Q: How does a nanobody grip a surface where nonpolar side chains lie among histidines, glutamates and a lysine? The target is a cupin type-2 domain-containing protein from leotiomyceta.

Target sequence: MPTLTTTIPLTSLTYTIPSLNHTITLHLPNSSKHSAHLPPNSTHRILEIPLGSHWQPGAHWHEEHTEYIKILQGTAKVWINGRVRVLGEGEEVVFERRDVHNFCRAEIDGGEVLVVEEWTDREDGSKQVFFRNAFSLVRDTEKLGGLLWAFLRFFYLCSYRDNLLVFGPLCLPFWAQRFVTGVVFGVVRVVGRFAGWRSWYEEYTPVRLREVAEGRKKNL

Starting nanobody: QVKLEESGGGLVQAGRSLRLSCAASEHLDRFPIMGWFRQAPGKERESVAVIYRKGPSTSYADSVKGRFTISRDNAKKTLYLQMNSLKPEDTAVYYCAAIGFKKGPEASWGQGTQVTVSS

Predicted structure:
Amino acid sequence: MPTLTTTIPLTSLTYTIPSLNHTITLHLPNSSKHSAHLPPNSTHRILEIPLGSHWQPGAHWHEEHTEYIKILQGTAKVWINGRVRVLGEGEEVVFERRDVHNFCRAEIDGGEVLVVEEWTDREDGSKQVFFRNAFSLVRDTEKLGGLLWAFLRFFYLCSYRDNLLVFGPLCLPFWAQRFVTGVVFGVVRVVGRFAGWRSWYEEYTPVRLREVAEGRKKNL
Amino acid sequence: QVKLEESGGGLVQAGRSLRLSCAASEHLDRFPIMGWFRQAPGKERESVAVIYRKGPSTSYADSVKGRFTISRDNAKKTLYLQMNSLKPEDTAVYYCAAIGFKKGPEASWGQGTQVTVSS
């Protein structure tokens, strides 16, 4: 079993895949340095996508939460259910439950670093568990046996964390996309169970979030 | 570096109002976000109100929503916090902040102004 790198003490996490020119920095909530502009108990995240980066989360949707973003600096290209918008500073968008969505930095000559404030309508810490584990897995790519294995673990994580990835052609109706994703996640879950993969890791998850990671927030 | 100076604090009776001011040494349009923060004795600094350079939006802590109003006057290079219906739990040192994103979030802070609300 590969030894995972602890990321618990980090106040920001940078995700880089040089071969794809994907770079993003996540600035974590509850860090006084990184949350100076947000309430200390905020679940809001700050996403920073540098000049020249092609990073994007990929087309996906959520079943159990609504997601909000506000452009704080720069320009974003946003896709929602096949519709494309270009958003500048001060503009906001809502990704409703079951909206298939994606976004990236818009490529504009002389453009700025894209800075996005992101939050959800759930304040239970579950989204932070997801981001910490997802970004940390990609940072451990070499320890995980390369990019393929890192992405398979990421898919396993997503299957438990209300992050439903689109695997089929974008022209498919939503019910067909849900079916394809369900099949892929089902296979990935079987593989991950045999490989001993988890839906969260102690190396990536502060103690304060481990009950949330285990799904115990509604046990009482 | 921007210099921020808060003023308008003091001792007030519960139920009364105060208006805090924050004078900046630079144009406010250089900062995507400005805000007011507070620190009560024995507690961590918390956000009170945030105003964005663009868009319709301000954001308020739940404890002050409906009572406090953040605003800015670009011509005077001044950020304001109107605090109405003050409560003893609003007692804190209030700080003005200007936040930019040059290489990640960077905040410039004022010295703070004391607000004390007596019952």

A: It has to cover the greasy patches while accommodating the polar groups beside them. All structures and outcomes here come from a prediction model, and real binding may differ. Numbering runs sequentially along each chain, without an antibody scheme.

Q: What does Pro32Thr/Tyr52Arg/Ala97Val do to the nanobody?

A: It is predicted to boost binding and becomes the current lead. In CDR1, Pro32 only grazes the target, whereas Thr32 rests on target Leu72 and hydrogen-bonds to Gln73. In CDR2, Arg52 keeps tyrosine's contact with target Leu72 and replaces its hydrogen bond to Glu117 with a salt bridge. Either could explain the gain, while Val97 makes no lasting contact.

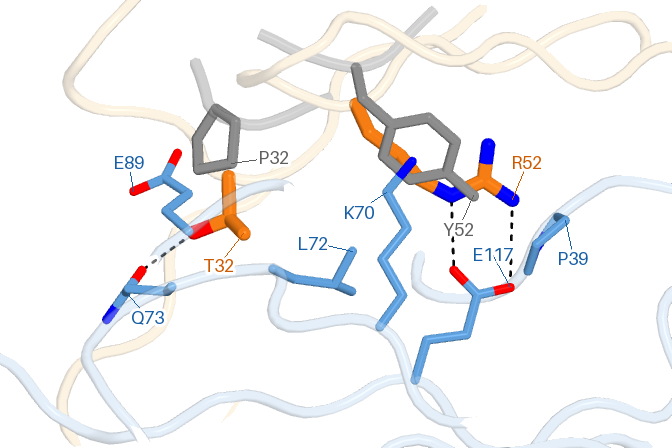
Tyr52Arg and Pro32Thr, with old side chains gray, new ones orange, and target residues including Leu72, Gln73 and Glu117 blue. Only one of the repeated predictions is pictured each time, with dashes for its possible hydrogen bonds; a bond that most other predictions lack is treated as absent in the text.

Q: What about Thr32Tyr/Phe101Leu/Gly104Tyr?

A: This mutant ranks far lower, with no reliable placement. It removes the threonine that bonds to target Gln73 and shrinks the CDR3 side chain covering Ile46 and Val115. A tyrosine may also crowd the spot where the binder's Gly104 backbone bonds to target Glu48.

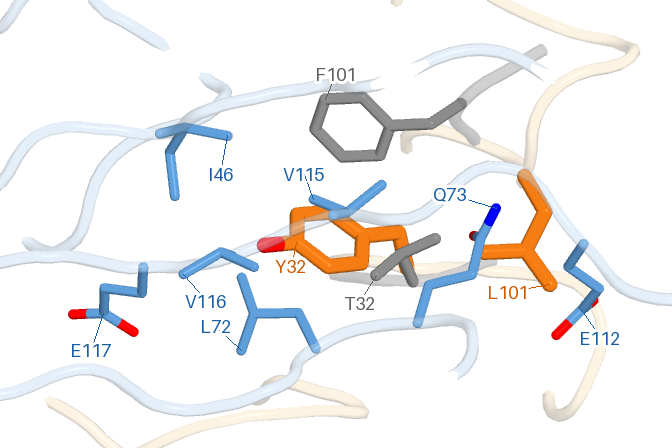
Thr32Tyr and Phe101Leu, overlaid near target Ile46, Gln73 and Val115.

Q: And Arg52Leu/Arg53Gln?

A: Binding is much less likely, by the model, which cannot settle on a pose. In the current lead, Arg52 pairs with target Glu117, and Arg53 with Glu89 and Glu112. Neutral replacements cannot form those salt bridges, a plausible cause.

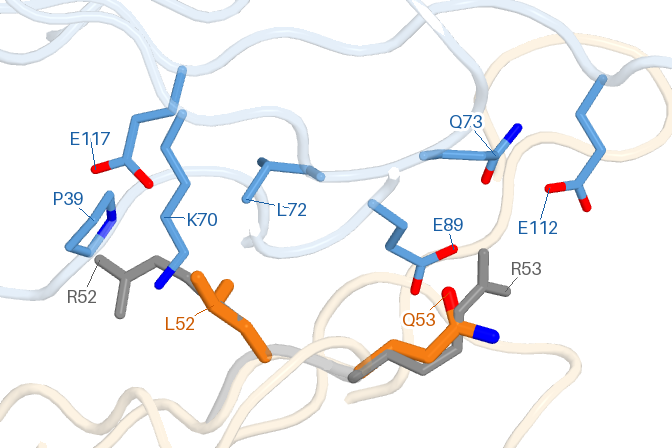
Arg52Leu/Arg53Gln, overlaid near target Glu89, Glu112 and Glu117.

Q: How does Asp29Ser/Gly100Gln fare?

A: Predicted affinity is higher, and both changes are kept. Neither position touches the target steadily, before or after, so direct contacts don't explain it. The binder's Ile33 and Phe101 do gain contact with target His37, perhaps because the loops shift.

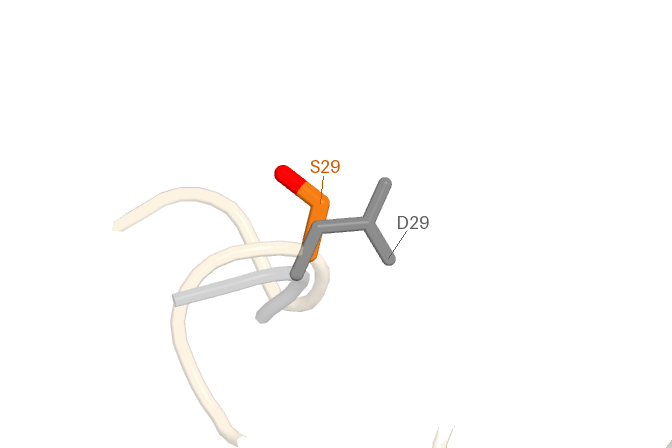
Asp29Ser, with no target residue near enough to draw.

Q: What happens with Arg52Phe/Ile99Tyr?

A: It ranks far below the current lead, and its placement is uncertain. Phenylalanine cannot replace arginine's salt bridge to target Glu117, and tyrosine may be too bulky where the binder's Ile99 meets target Ala36 and His37.

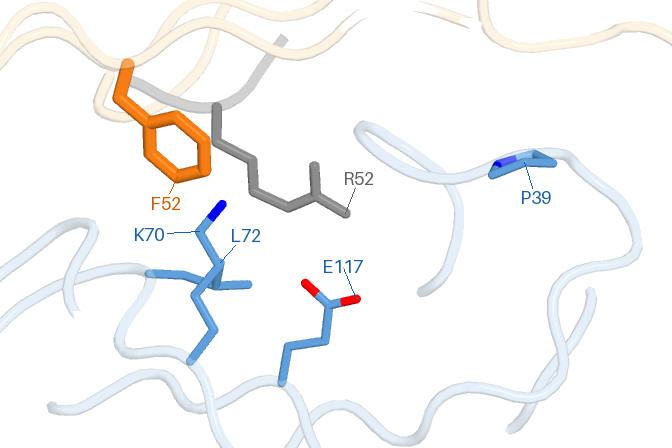
Arg52Phe beside target Lys70, Leu72 and Glu117.

Q: And Val50Ile/Lys54Tyr?

A: The pair is computed to be strongly unfavorable. Binder position 50 moves from target Pro40 to Pro39, and the binder's Ile99 loses target His37. Tyr54 retains lysine's contact with target Glu89 but not Gly90, and removing a positive charge near that glutamate may hurt.

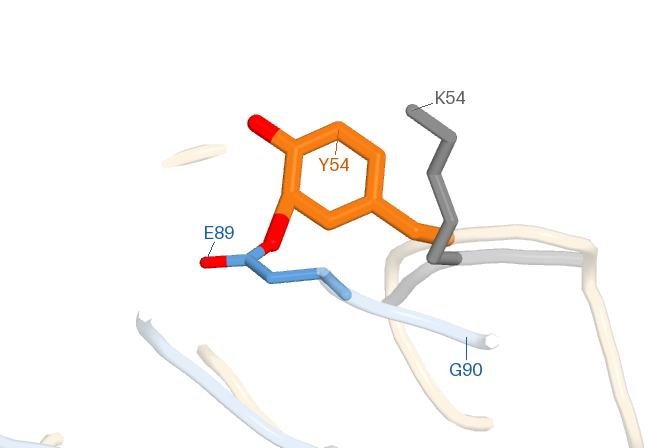
Lys54Tyr beside target Glu89 and Gly90.

Q: What comes of Ile33Met/Val50Phe?

A: Predicted affinity is much lower, and no dependable pose emerges. The current lead sets Ile33 against target His37 and Val50 against Pro40. Longer or larger side chains may fit poorly where these compact, branched ones sit.

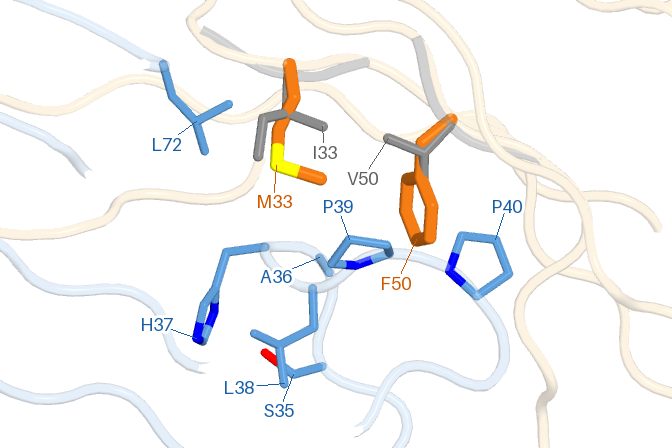
Ile33Met/Val50Phe, overlaid near target His37, Pro39 and Pro40.

Q: How about Ile33Arg/Arg53Lys?

A: This mutant is far less likely to bind, by the model, and cannot be placed with confidence. Arg33 brings charge to a packing position beside target His37. Lys53 stays positive but may not bridge target Glu89 and Glu112 as arginine's broad tip does.

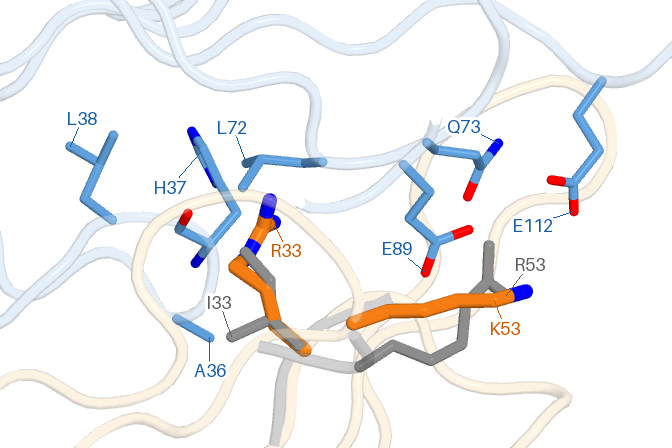
Ile33Arg/Arg53Lys, overlaid near target His37, Glu89 and Glu112.

Q: What does Ser57Met/Phe101Tyr/Gly104Arg do?

A: It is predicted to diminish binding sharply, leaving the pose unresolved. Methionine lacks the serine hydroxyl that bonds to target Lys70. Tyrosine adds a polar group to a ring lying against target Ile46 and Val115, and arginine may disturb glycine's backbone bond to Glu48. Any of these could be responsible.

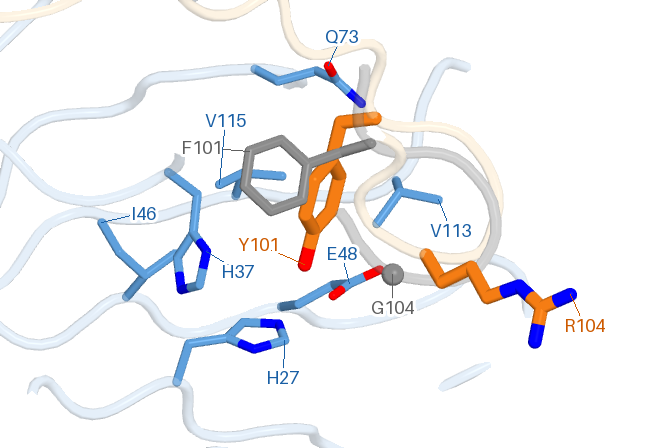
Phe101Tyr and Gly104Arg, overlaid near target Ile46, Glu48 and Val115.

Q: And Lys103Thr/Pro105Ile?

A: Predicted affinity is essentially unchanged, so the current lead stays. Binder position 103 only brushes target Glu48 either way, and Ile105 covers target His27 and His37 as proline does. The binder's Phe101 loses its His37 contact at little apparent cost.

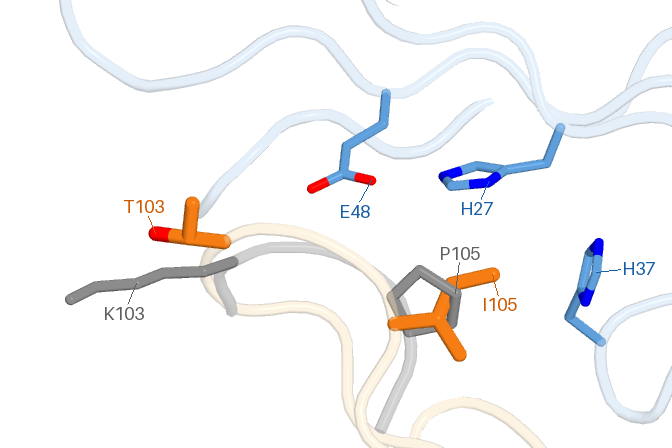
Lys103Thr/Pro105Ile beside target His27, His37 and Glu48.

Q: What about Val50Leu/Pro105Phe?

A: It ranks higher and becomes the current lead. Leu50 spans target Pro39 and Pro40, where valine reaches only Pro40. Phe105 still meets target His27 and His37, plausibly good partners for an aromatic ring. Its backbone, which unlike proline's can donate a hydrogen bond, now bonds to target Glu48 as the binder's Gly104 lets go. Either change could supply the gain.

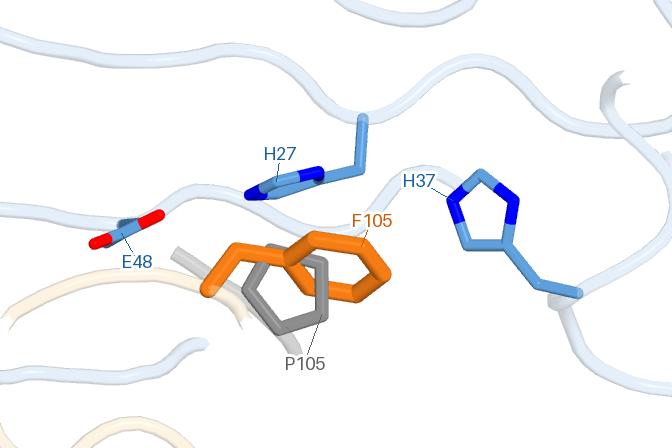
Pro105Phe beside target His27, His37 and Glu48.

Q: How does Arg52Tyr/Phe105Ile compare?

A: It is computed to be highly unfavorable. Tyr52 stays on target Leu72 but forfeits the Glu117 salt bridge. Ile105 keeps both target histidines, while the bond to Glu48 returns to the binder's Gly104. Since Ile105 seems tolerated in an earlier mutant, the lost charge is the likelier cause.

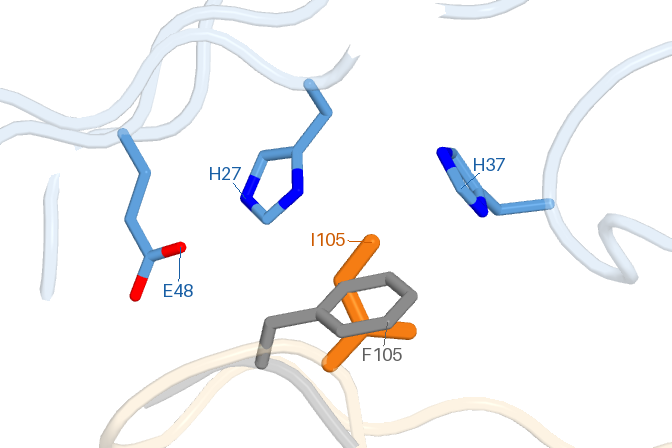
Phe105Ile beside target His27, His37 and Glu48.

Q: And Arg52Trp/Gly104Asn?

A: The mutant ranks much lower and has no trustworthy pose. Tryptophan offers bulk but no charge for target Glu117. The binder's Gly104 now only skims target Glu48, though its flexibility may still matter to the loop.

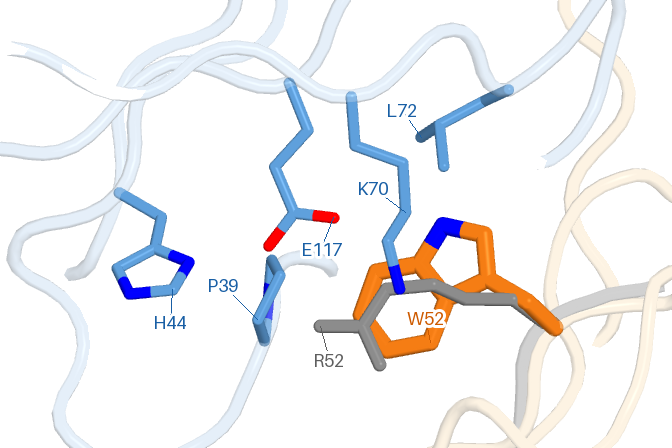
Arg52Trp, overlaid near target Lys70, Leu72 and Glu117.

Q: What follows from Thr32Ser/Phe101Trp/Phe105Met?

A: Predicted affinity falls steeply, and the model cannot position the binder reliably. Serine lacks threonine's methyl group, which may help cover target Leu72. Tryptophan could overfill the space by target His27, Glu48 and Val115, while methionine removes the ring against the histidines.

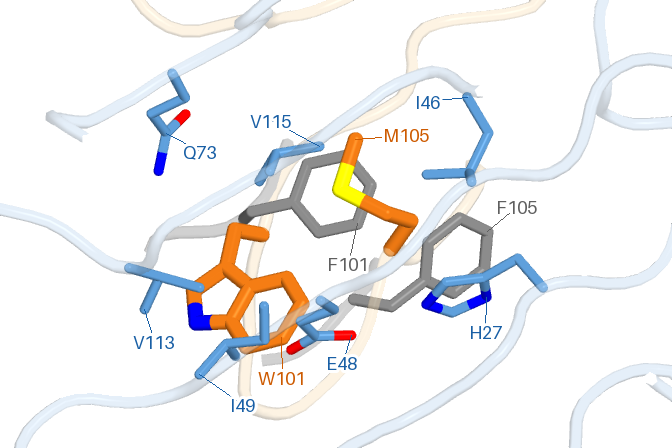
Phe101Trp and Phe105Met, overlaid near target His27, Glu48 and Val115.

Q: How about Arg53Asn/Lys54Thr/Phe101Tyr?

A: By the model, binding becomes far less likely, with no clear pose. The binder gives up Arg53's salt bridge to target Glu89 and the lysine lying along Glu89 and Gly90. Tyr101 again accompanies a large drop, but its own share is unknown.

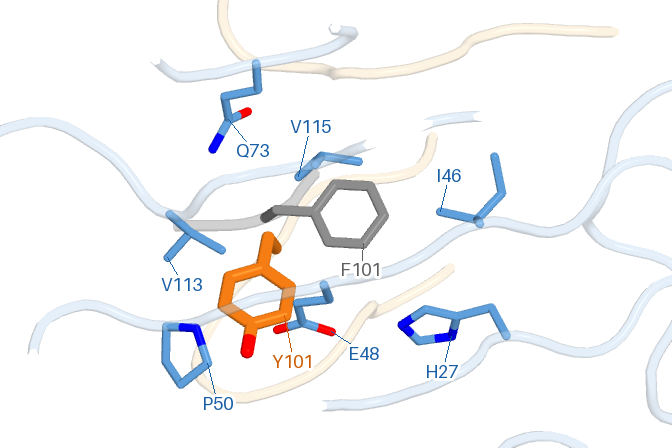
Phe101Tyr, overlaid near target His27, Glu48 and Val115.

Q: And Leu50Val/Phe105Asp?

A: This is predicted to diminish binding greatly, and the placement is doubtful. Val50 is present in earlier leads, so suspicion falls on Asp105, which strips the ring from target His27 and His37 and puts a negative charge near Glu48.

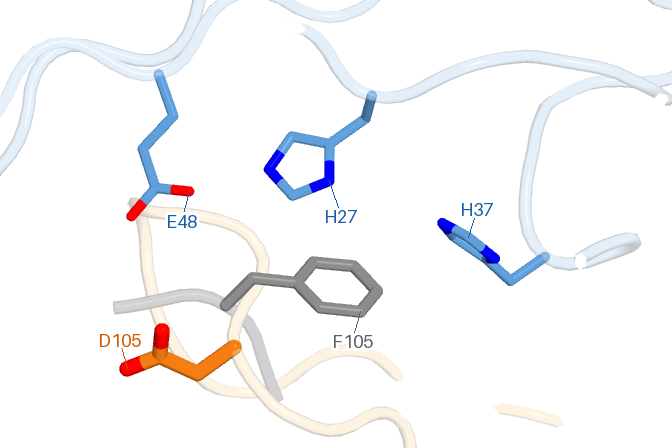
Phe105Asp, overlaid near target His27, His37 and Glu48.

Q: Which design ranks highest overall?

A: The one carrying Asp29Ser/Pro32Thr/Val50Leu/Tyr52Arg/Ala97Val/Gly100Gln/Pro105Phe. It ranks far above the start, and its interface is predicted with confidence.

Its sequence: QVKLEESGGGLVQAGRSLRLSCAASEHLSRFTIMGWFRQAPGKERESVALIRRKGPSTSYADSVKGRFTISRDNAKKTLYLQMNSLKPEDTAVYYCVAIQFKKGFEASWGQGTQVTVSS

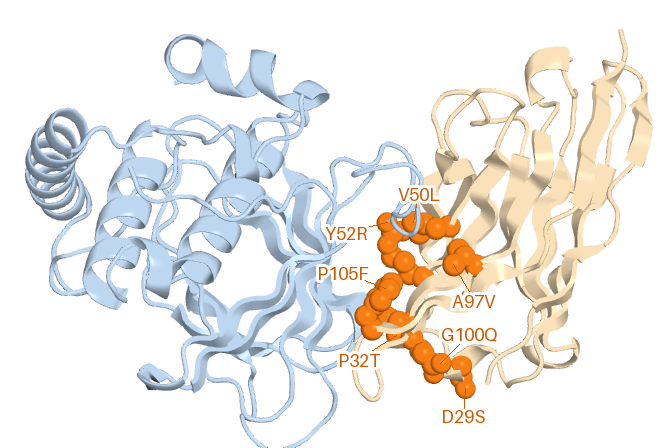
The whole complex, with the target pale blue, the binder pale orange and side chains differing from the start as orange spheres.

Q: What does this target want from a binder?

A: The predictions favor positive charge in CDR2: Arg52 for target Glu117, despite the target's nearby Lys70, and Arg53 and Lys54 around target Glu89. They favor phenylalanines at binder positions 101 and 105, together covering target His27, His37 and Val115, with backbone bonds to Gln73 and Glu48.

Aliphatic side chains fill in, with the binder's Ile33 on target Leu72, Leu50 on the two prolines and Ile99 on His37. Small hydroxyl residues at binder positions 32 and 57 suit target Gln73 and Lys70.

The predictions argue against neutralizing the CDR2 charges, replacing Phe101, enlarging Gly104 or putting an acid at binder position 105. Because every mutant combines changes, each of these preferences remains an inference.